The target is a type II toxin-antitoxin system toxin of the RelE/ParE family, from Hyphomicrobiales. The site combines its N-terminal strand with the helices that follow, and the binder is a nanobody.

Target sequence: MNIRFSNAARRGLKAMPAKDQAAMVAKLIRYTDNGEGDVVKLTDQPGYRLRHGNSRAVFELIDGIYVIKVAHRREVYR

Starting nanobody: QVQLVESGGGSVQAGGSLRLSCAASGTLDSNYIVGWFRQAPGKEREGVAALFLANGATYYADSVKGRFTVSLDNAKNTVYLQMNSLKPEDTALYYCAALRIRDTDDEIIITYGYWGQGTQVTVSA

This is the structural model for those sequences.
Amino acid sequence: MNIRFSNAARRGLKAMPAKDQAAMVAKLIRYTDNGEGDVVKLTDQPGYRLRHGNSRAVFELIDGIYVIKVAHRREVYR
Amino acid sequence: QVQLVESGGGSVQAGGSLRLSCAASGTLDSNYIVGWFRQAPGKEREGVAALFLANGATYYADSVKGRFTVSLDNAKNTVYLQMNSLKPEDTALYYCAALRIRDTDDEIIITYGYWGQGTQVTVSA
């Protein structure tokens, strides 16, 4: 099982402090392993959202996890 | 290729400490994340700690934060999980895994790579 980040998601992740980058990645790993995490299904578009603090990862379940976007909660709606 | 062997499990009374080892047969370079996972009987496996070898960043699940510490001994090519203030609910089979990160200018890919066989930890009340 793989976790892939789009170019946009990579840029969003790298914009976070290193500790938050590690936490977001570790939470995605936990979710792929056993479905554990603060994850909700999106209602107005395909995919899911995982929360870490004020940051969000939007992803789809396509041959593992494909992370579309990582952003602050105020910016994730863009 | 990297192969992993866990050791250091055993029985201890509540409040005690144990140190688990995850010895790697190949080099664990900066392209790896080493994760510690545990599975109690009748429960799903859960990730409890991670060490990012690129920069030394760590992650701990809330259930173990403040009690468990992950570290690396480069000379021995071994990752440790120091477990303090152990509780009966920490009883589980503990695994380490090495996940490979490919981080390019265009994308990040994390591939599940190598798993150990597990080492049993039993904490008596």

All structures and outcomes here are computed predictions, untested by experiment. Numbering runs sequentially along each chain, without an antibody scheme. Each candidate carries swaps in the binder and is compared with the parent sequence, the best design up to that point.

## I108V

In CDR3, I108 pairs backbones with target F5 and rests against target F5 and R10. Does I108V compromise predicted recognition of the target?

Yes, severely, and no reliable bound arrangement emerges. Valine is only one carbon smaller, which suggests that the fit depends on isoleucine's full reach.

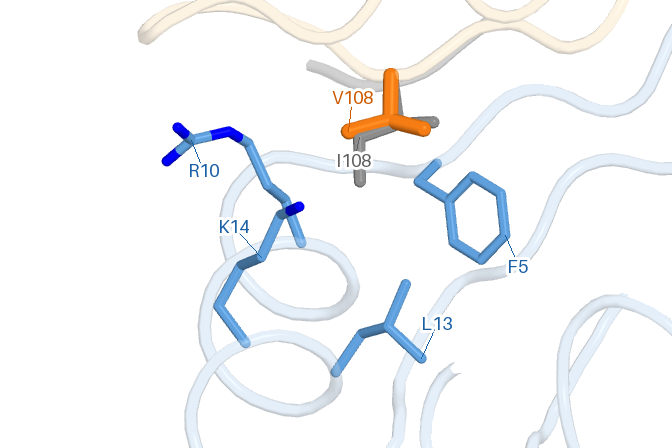
I108V beside target F5, R10, L13 and K14, with the old side chain gray, the new one orange and target residues blue. Dashes in these pictures mark polar contacts in a single prediction; the discussion ignores those that don't recur across predictions.

## I110F

CDR3 residue I110 forms a backbone hydrogen bond with I3 in the target's strand. Would I110F be expected to mature affinity?

No, predicted affinity erodes sharply, and the binder's placement becomes uncertain. The rigid ring may be too bulky to let the backbones pair.

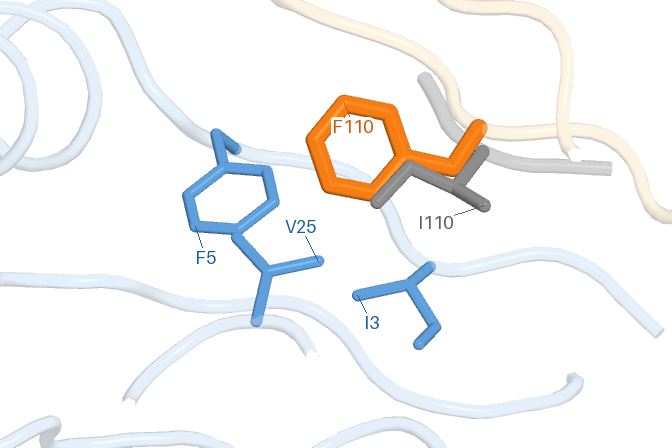
I110F near target I3, F5 and V25.

## I109L

Between those positions, binder I109 lies against target R4. In predicted binding, is I109L an improvement or a regression?

Neither; it performs on par, and the parent sequence stays. Leucine touches target N2 as well as R4, and binder E107 also settles against R4. Extra contacts need not make a better design.

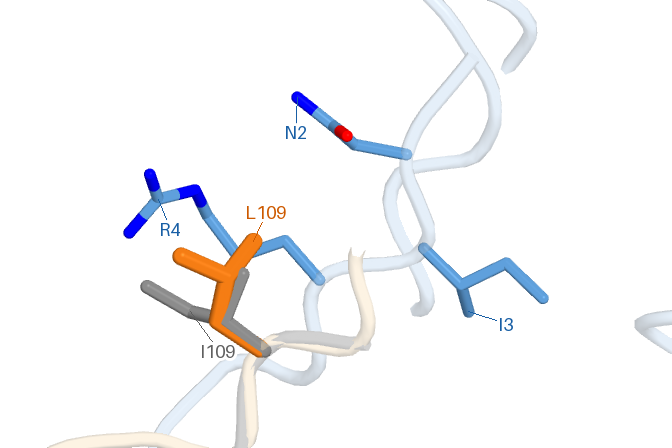
I109L alongside target N2, I3 and R4.

## F52N

In CDR2, F52 covers A22 and V25 on a target helix. How is modelled binding affected by F52N?

Very negatively, with no dependable pose. Small, polar asparagine is probably a poor substitute for a broad ring on this hydrophobic patch.

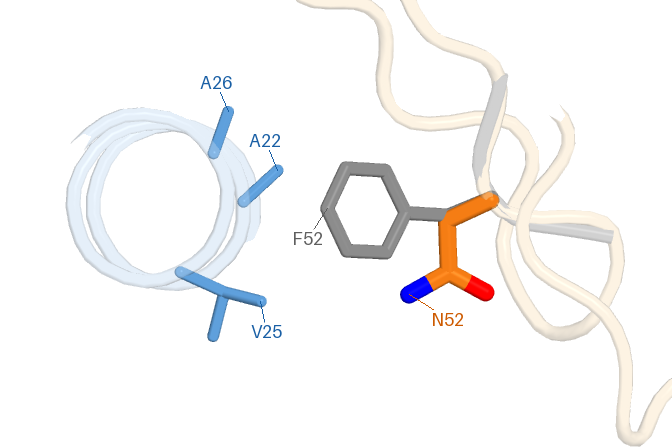
F52N laid onto the parent's pose, near target A22, V25 and A26.

## F52L/N55H

While binder F52 sits on target A22 and V25, its CDR2 neighbour N55 only grazes target A18. What is the predicted outcome of F52L/N55H?

Greatly impaired binding, without a convincing complex. Leucine's hydrophobicity may not make up for the missing ring, although the histidine could also be responsible.

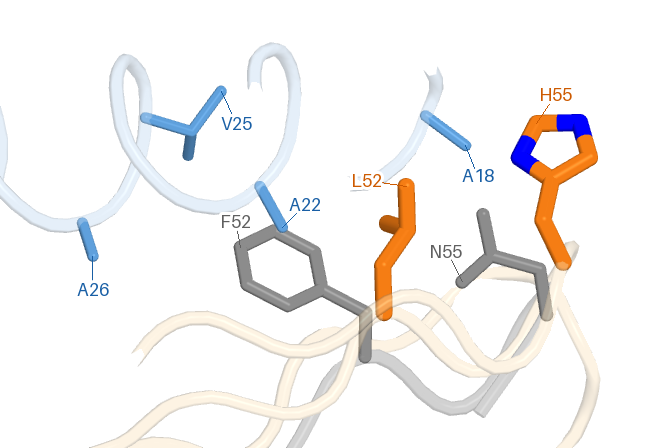
F52L/N55H with target A18, A22, V25 and A26.

## T104W

CDR3 residue T104 has a backbone hydrogen bond to target R10. Does T104W compromise modelled recognition?

Yes, recognition suffers, and the binder cannot be placed with confidence. The large indole may be hard to accommodate without reshaping the loop.

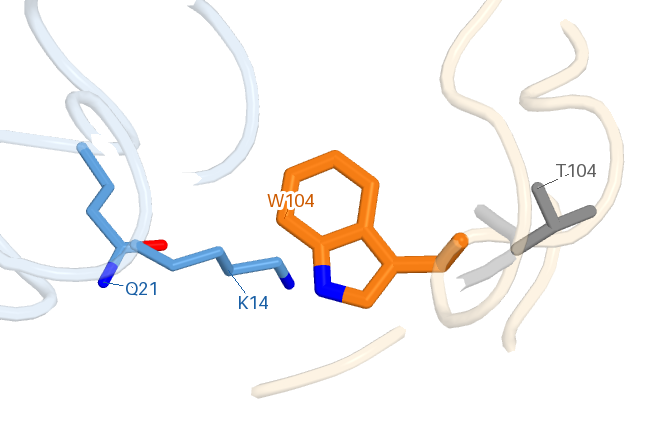
T104W laid onto the parent's pose, near target K14 and Q21.

## T104Q

Would T104Q, replacing the same threonine that bonds to target R10, be expected to mature affinity?

No, predicted affinity stays flat, and the swap is not kept. Glutamine finds no lasting target contact. Binder E107 loses its salt bridge to target R4, while binder E46 no longer sits near the like charge of target E36, so losses and relief may cancel.

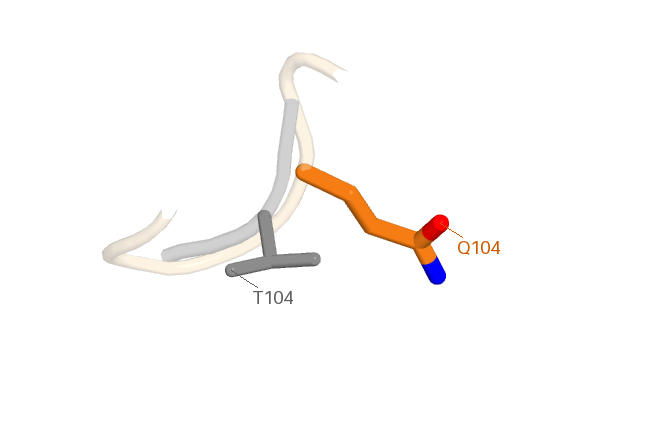
T104Q, with no target residue close enough to be drawn.

## Y59R

CDR2 residue Y59 lies across target A26 and K27 and hydrogen-bonds to target R30. Is Y59R a predicted improvement or a regression?

A large regression, leaving no trustworthy pose. Arginine removes the ring and brings positive charge toward target K27 and R30, which plausibly repel it.

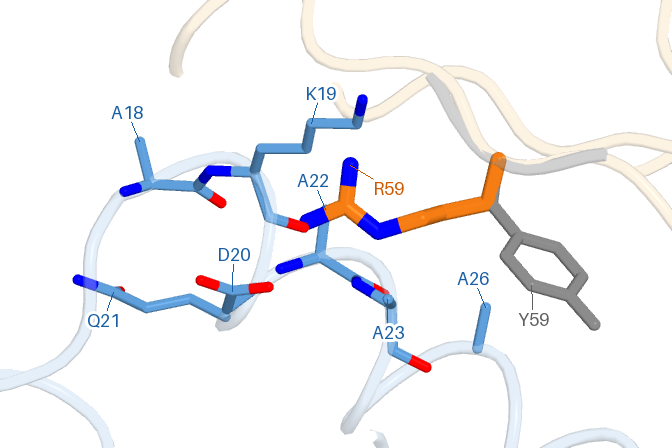
Y59R laid onto the parent's pose, near target residues including K19, A22, A23 and A26.

## D106H/I109V

In CDR3, D106 pairs backbones with target N7, and I109 leans on target R4. How is predicted binding affected by D106H/I109V?

Positively, and this candidate becomes the parent sequence. Both positions keep their contacts, while binder E107 loses its salt bridge to target R4. The contacts do not explain the gain, and neither swap can be credited alone.

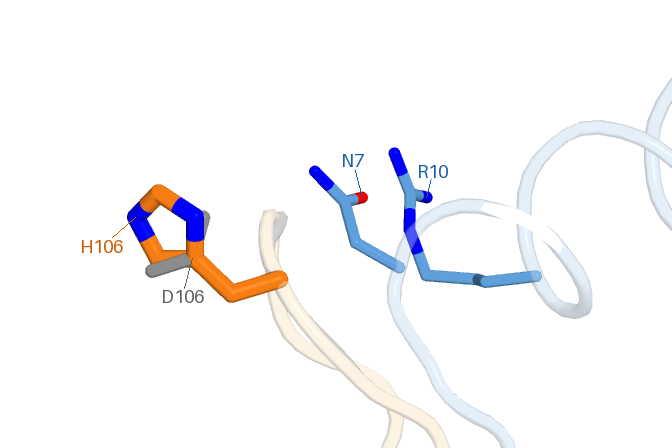
D106H beside target N7 and R10.

## T111D

CDR3 residue T111 rests against target N2. What is the computed outcome of T111D?

Essentially unchanged binding, so threonine stays. Aspartate hydrogen-bonds to target N2, and binder E107 regains its bridge to target R4. Such polar contacts may gain little over interactions with water.

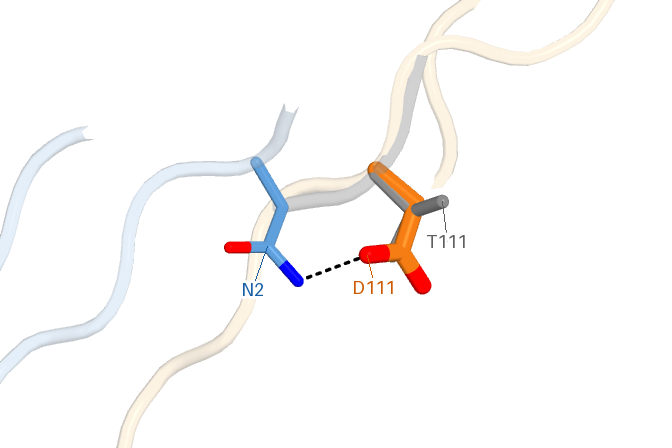
T111D beside target N2.

## D103E/T111V

In CDR3, D103 forms a salt bridge with target K14, and T111 touches target N2. Does D103E/T111V compromise predicted recognition?

Yes, it does. Valine still meets N2, but glutamate only brushes target R10 and K14, and binder T104 loses its bond to R10. New contacts from binder F37 to target I29 and binder E107 to target R4 do not compensate. The broken K14 bridge is a plausible cause, though neither swap is isolated.

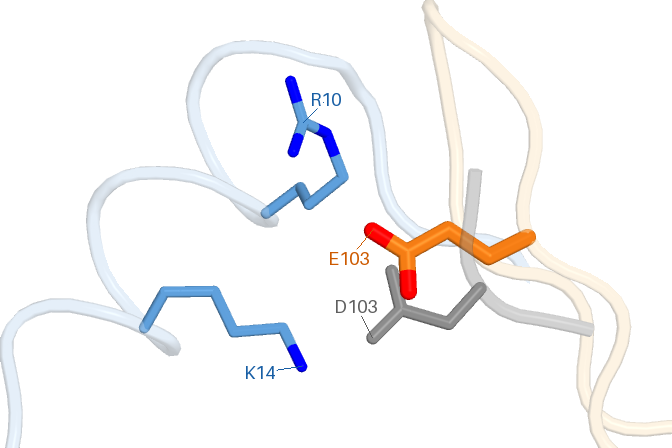
D103E near target R10 and K14.

## L99Y

Early in CDR3, L99 meets I29 on a target helix. Would L99Y be expected to mature affinity?

Yes, predicted affinity rises, and the swap joins the parent sequence. Tyrosine still meets I29, binder I110 now nestles against target I3 and I29, and framework W115 reaches target D33. Binder H106 loses its backbone bond to target N7, but closer packing around the larger ring seems to outweigh that.

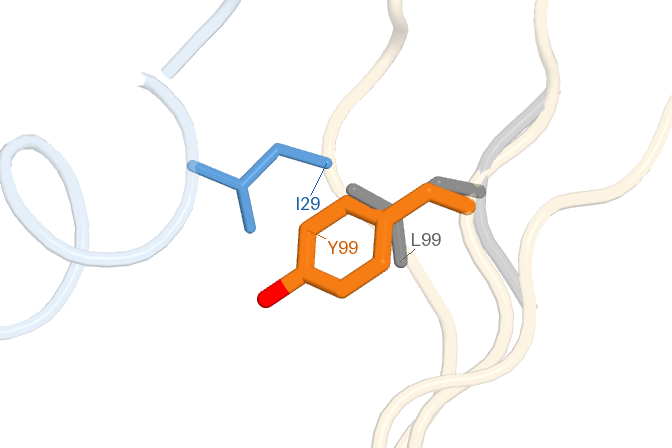
L99Y against target I29.

## I110D/T111H

Binder I110 now both pairs with target I3 and packs against target I3 and I29, while T111 skims target N2. Is I110D/T111H a predicted improvement or a regression?

A steep regression, with no well-defined complex. Placing a charge among hydrophobic side chains is the likely cost, although histidine may contribute.

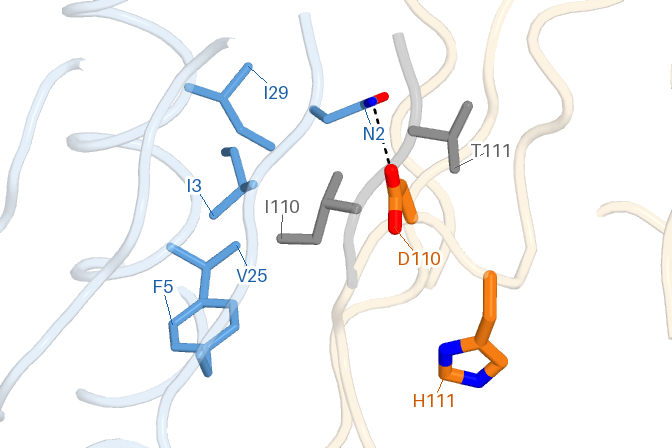
I110D/T111H with target N2, I3, F5, V25 and I29.

## H106T

Binder H106 now has only glancing contact with target N7 and R10. How is modelled binding affected by H106T?

It isn't, really, and histidine stays. Threonine lightly touches target F5, S6, N7 and R10. Binder Y112 gains a hydrogen bond to target D33, while binder I110 loses its packing on target I3. This loosely engaged position appears to allow some variety.

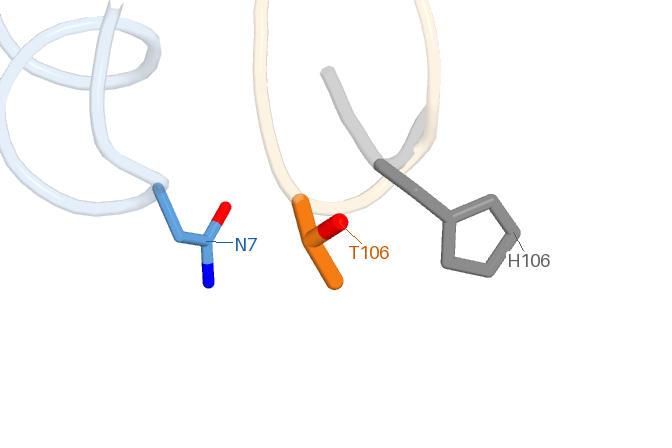
H106T beside target N7.

## F52R

Binder F52 still covers target A22 and V25. What is the predicted outcome of F52R?

Severely impaired binding, with no reliable placement. A charged side chain probably suits this nonpolar patch poorly, and every candidate lacking the phenylalanine so far points to a need for its ring.

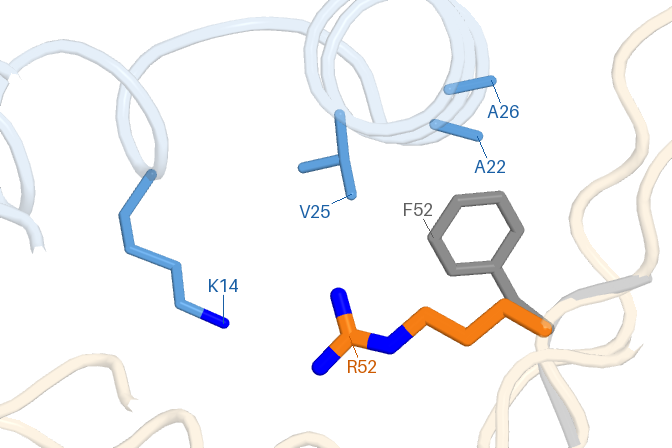
F52R laid onto the parent's pose, near target K14, A22, V25 and A26.

## T111L

Binder T111 makes only slight contact with target N2. Does T111L compromise predicted recognition?

Yes, recognition weakens. Leucine touches N2 just as faintly, so the contacts leave the loss unexplained. A larger hydrophobic group may simply find nowhere to bury itself.

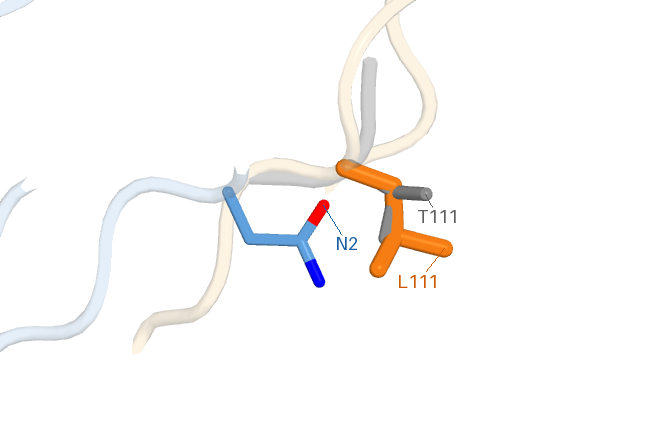
T111L beside target N2.

## V109E/T111G

Binder V109 lies on target R4, and T111 grazes target N2. Would V109E/T111G be expected to mature affinity?

No, predicted affinity stays level, and neither swap is kept. Glutamate maintains the R4 packing and adds a hydrogen bond to N2, which glycine hardly touches. These positions face polar target side chains, which may explain their tolerance of this pair.

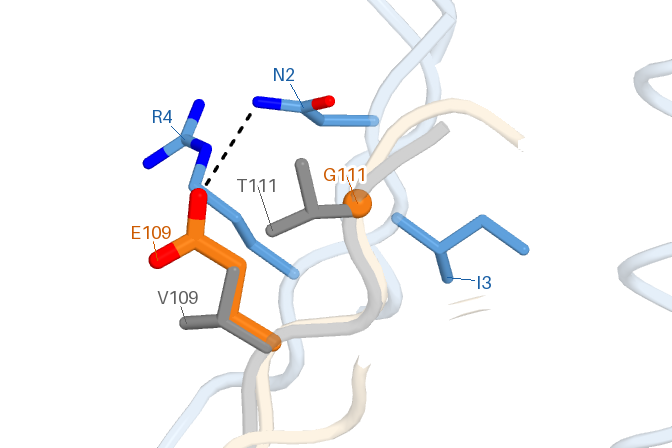
V109E/T111G alongside target N2, I3 and R4.

## Y112Q

CDR3 residue Y112 has a backbone hydrogen bond to target N2. In predicted binding, is Y112Q an improvement or a regression?

An improvement, and it is carried into the parent sequence. Glutamine keeps that bond, while binder T104 loses its own to target R10. The ring appears dispensable, but the contacts do not show why glutamine does better.

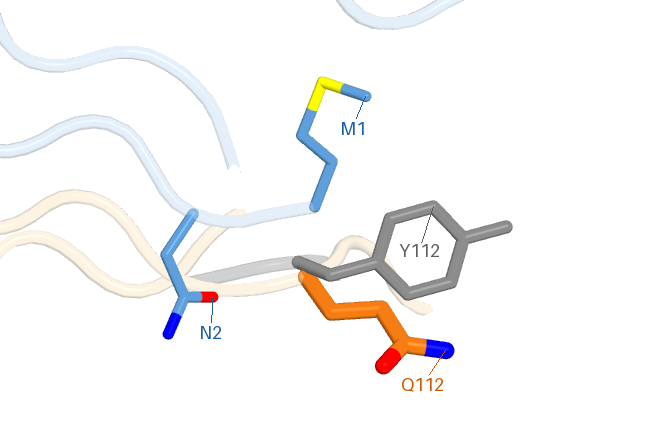
Y112Q near target M1 and N2.

## D103Y

Binder D103 still holds its salt bridge to target K14. How is computed binding affected by D103Y?

Negatively. Tyrosine lies against target L13 and K14 and hydrogen-bonds to target Q21. Binder T104 gains a backbone bond to K14, binder D105 takes over the salt bridge, and binder I110 reaches target V25. Despite these additions, a short acid at position 103 seems preferable, consistent with the glutamate candidate.

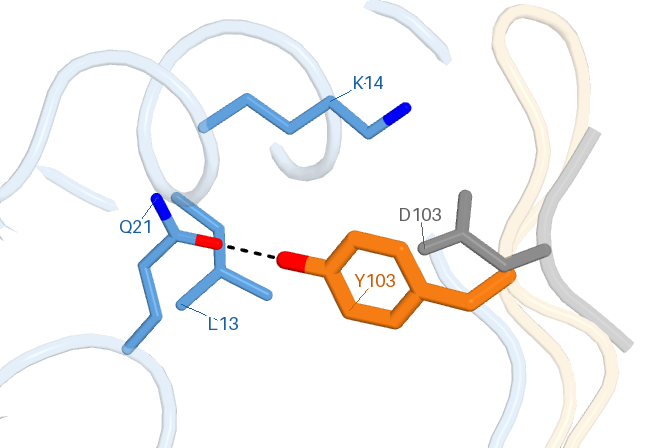
D103Y with target L13, K14 and Q21.

## What does this target want from a binder?

The best design carries L99Y/D106H/I109V/Y112Q. It is predicted to bind far better than the starting nanobody, with moderate confidence in the modelled interface.

Final sequence: QVQLVESGGGSVQAGGSLRLSCAASGTLDSNYIVGWFRQAPGKEREGVAALFLANGATYYADSVKGRFTVSLDNAKNTVYLQMNSLKPEDTALYYCAAYRIRDTDHEIVITQGYWGQGTQVTVSA

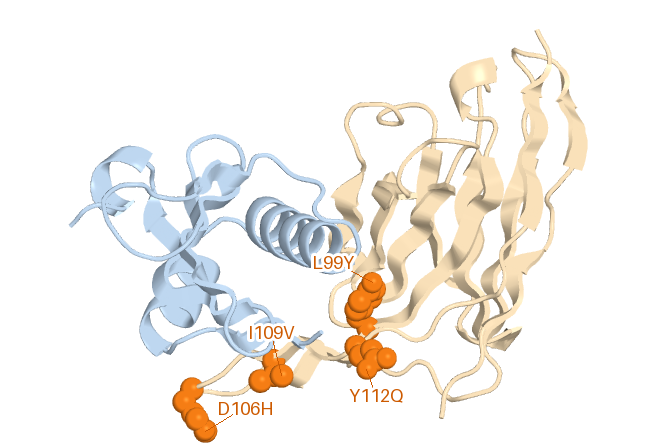
The whole final complex, with the target pale blue, the binder pale orange and the L99Y/D106H/I109V/Y112Q side chains as orange spheres.

The predictions favor a CDR3 that pairs with the target's N-terminal strand, anchored by isoleucines at binder positions 108 and 110. Along the helix they favor aromatic rings: binder F52 on target A22 and V25, Y59 on target A23, A26 and K27 with a hydrogen bond to R30, and Y99 on target I29. Complementary charges complete the site, with binder D103 meeting target K14 and framework R45, which no candidate varies, meeting target D33.

Binder positions 106 and 109 allow more freedom, with histidine and valine favored as a pair, and glutamine is preferred to tyrosine at 112. The predictions argue against shortening I108, putting bulk or charge at 110, replacing the CDR2 rings or D103, and adding large hydrophobic side chains at 104 or 111.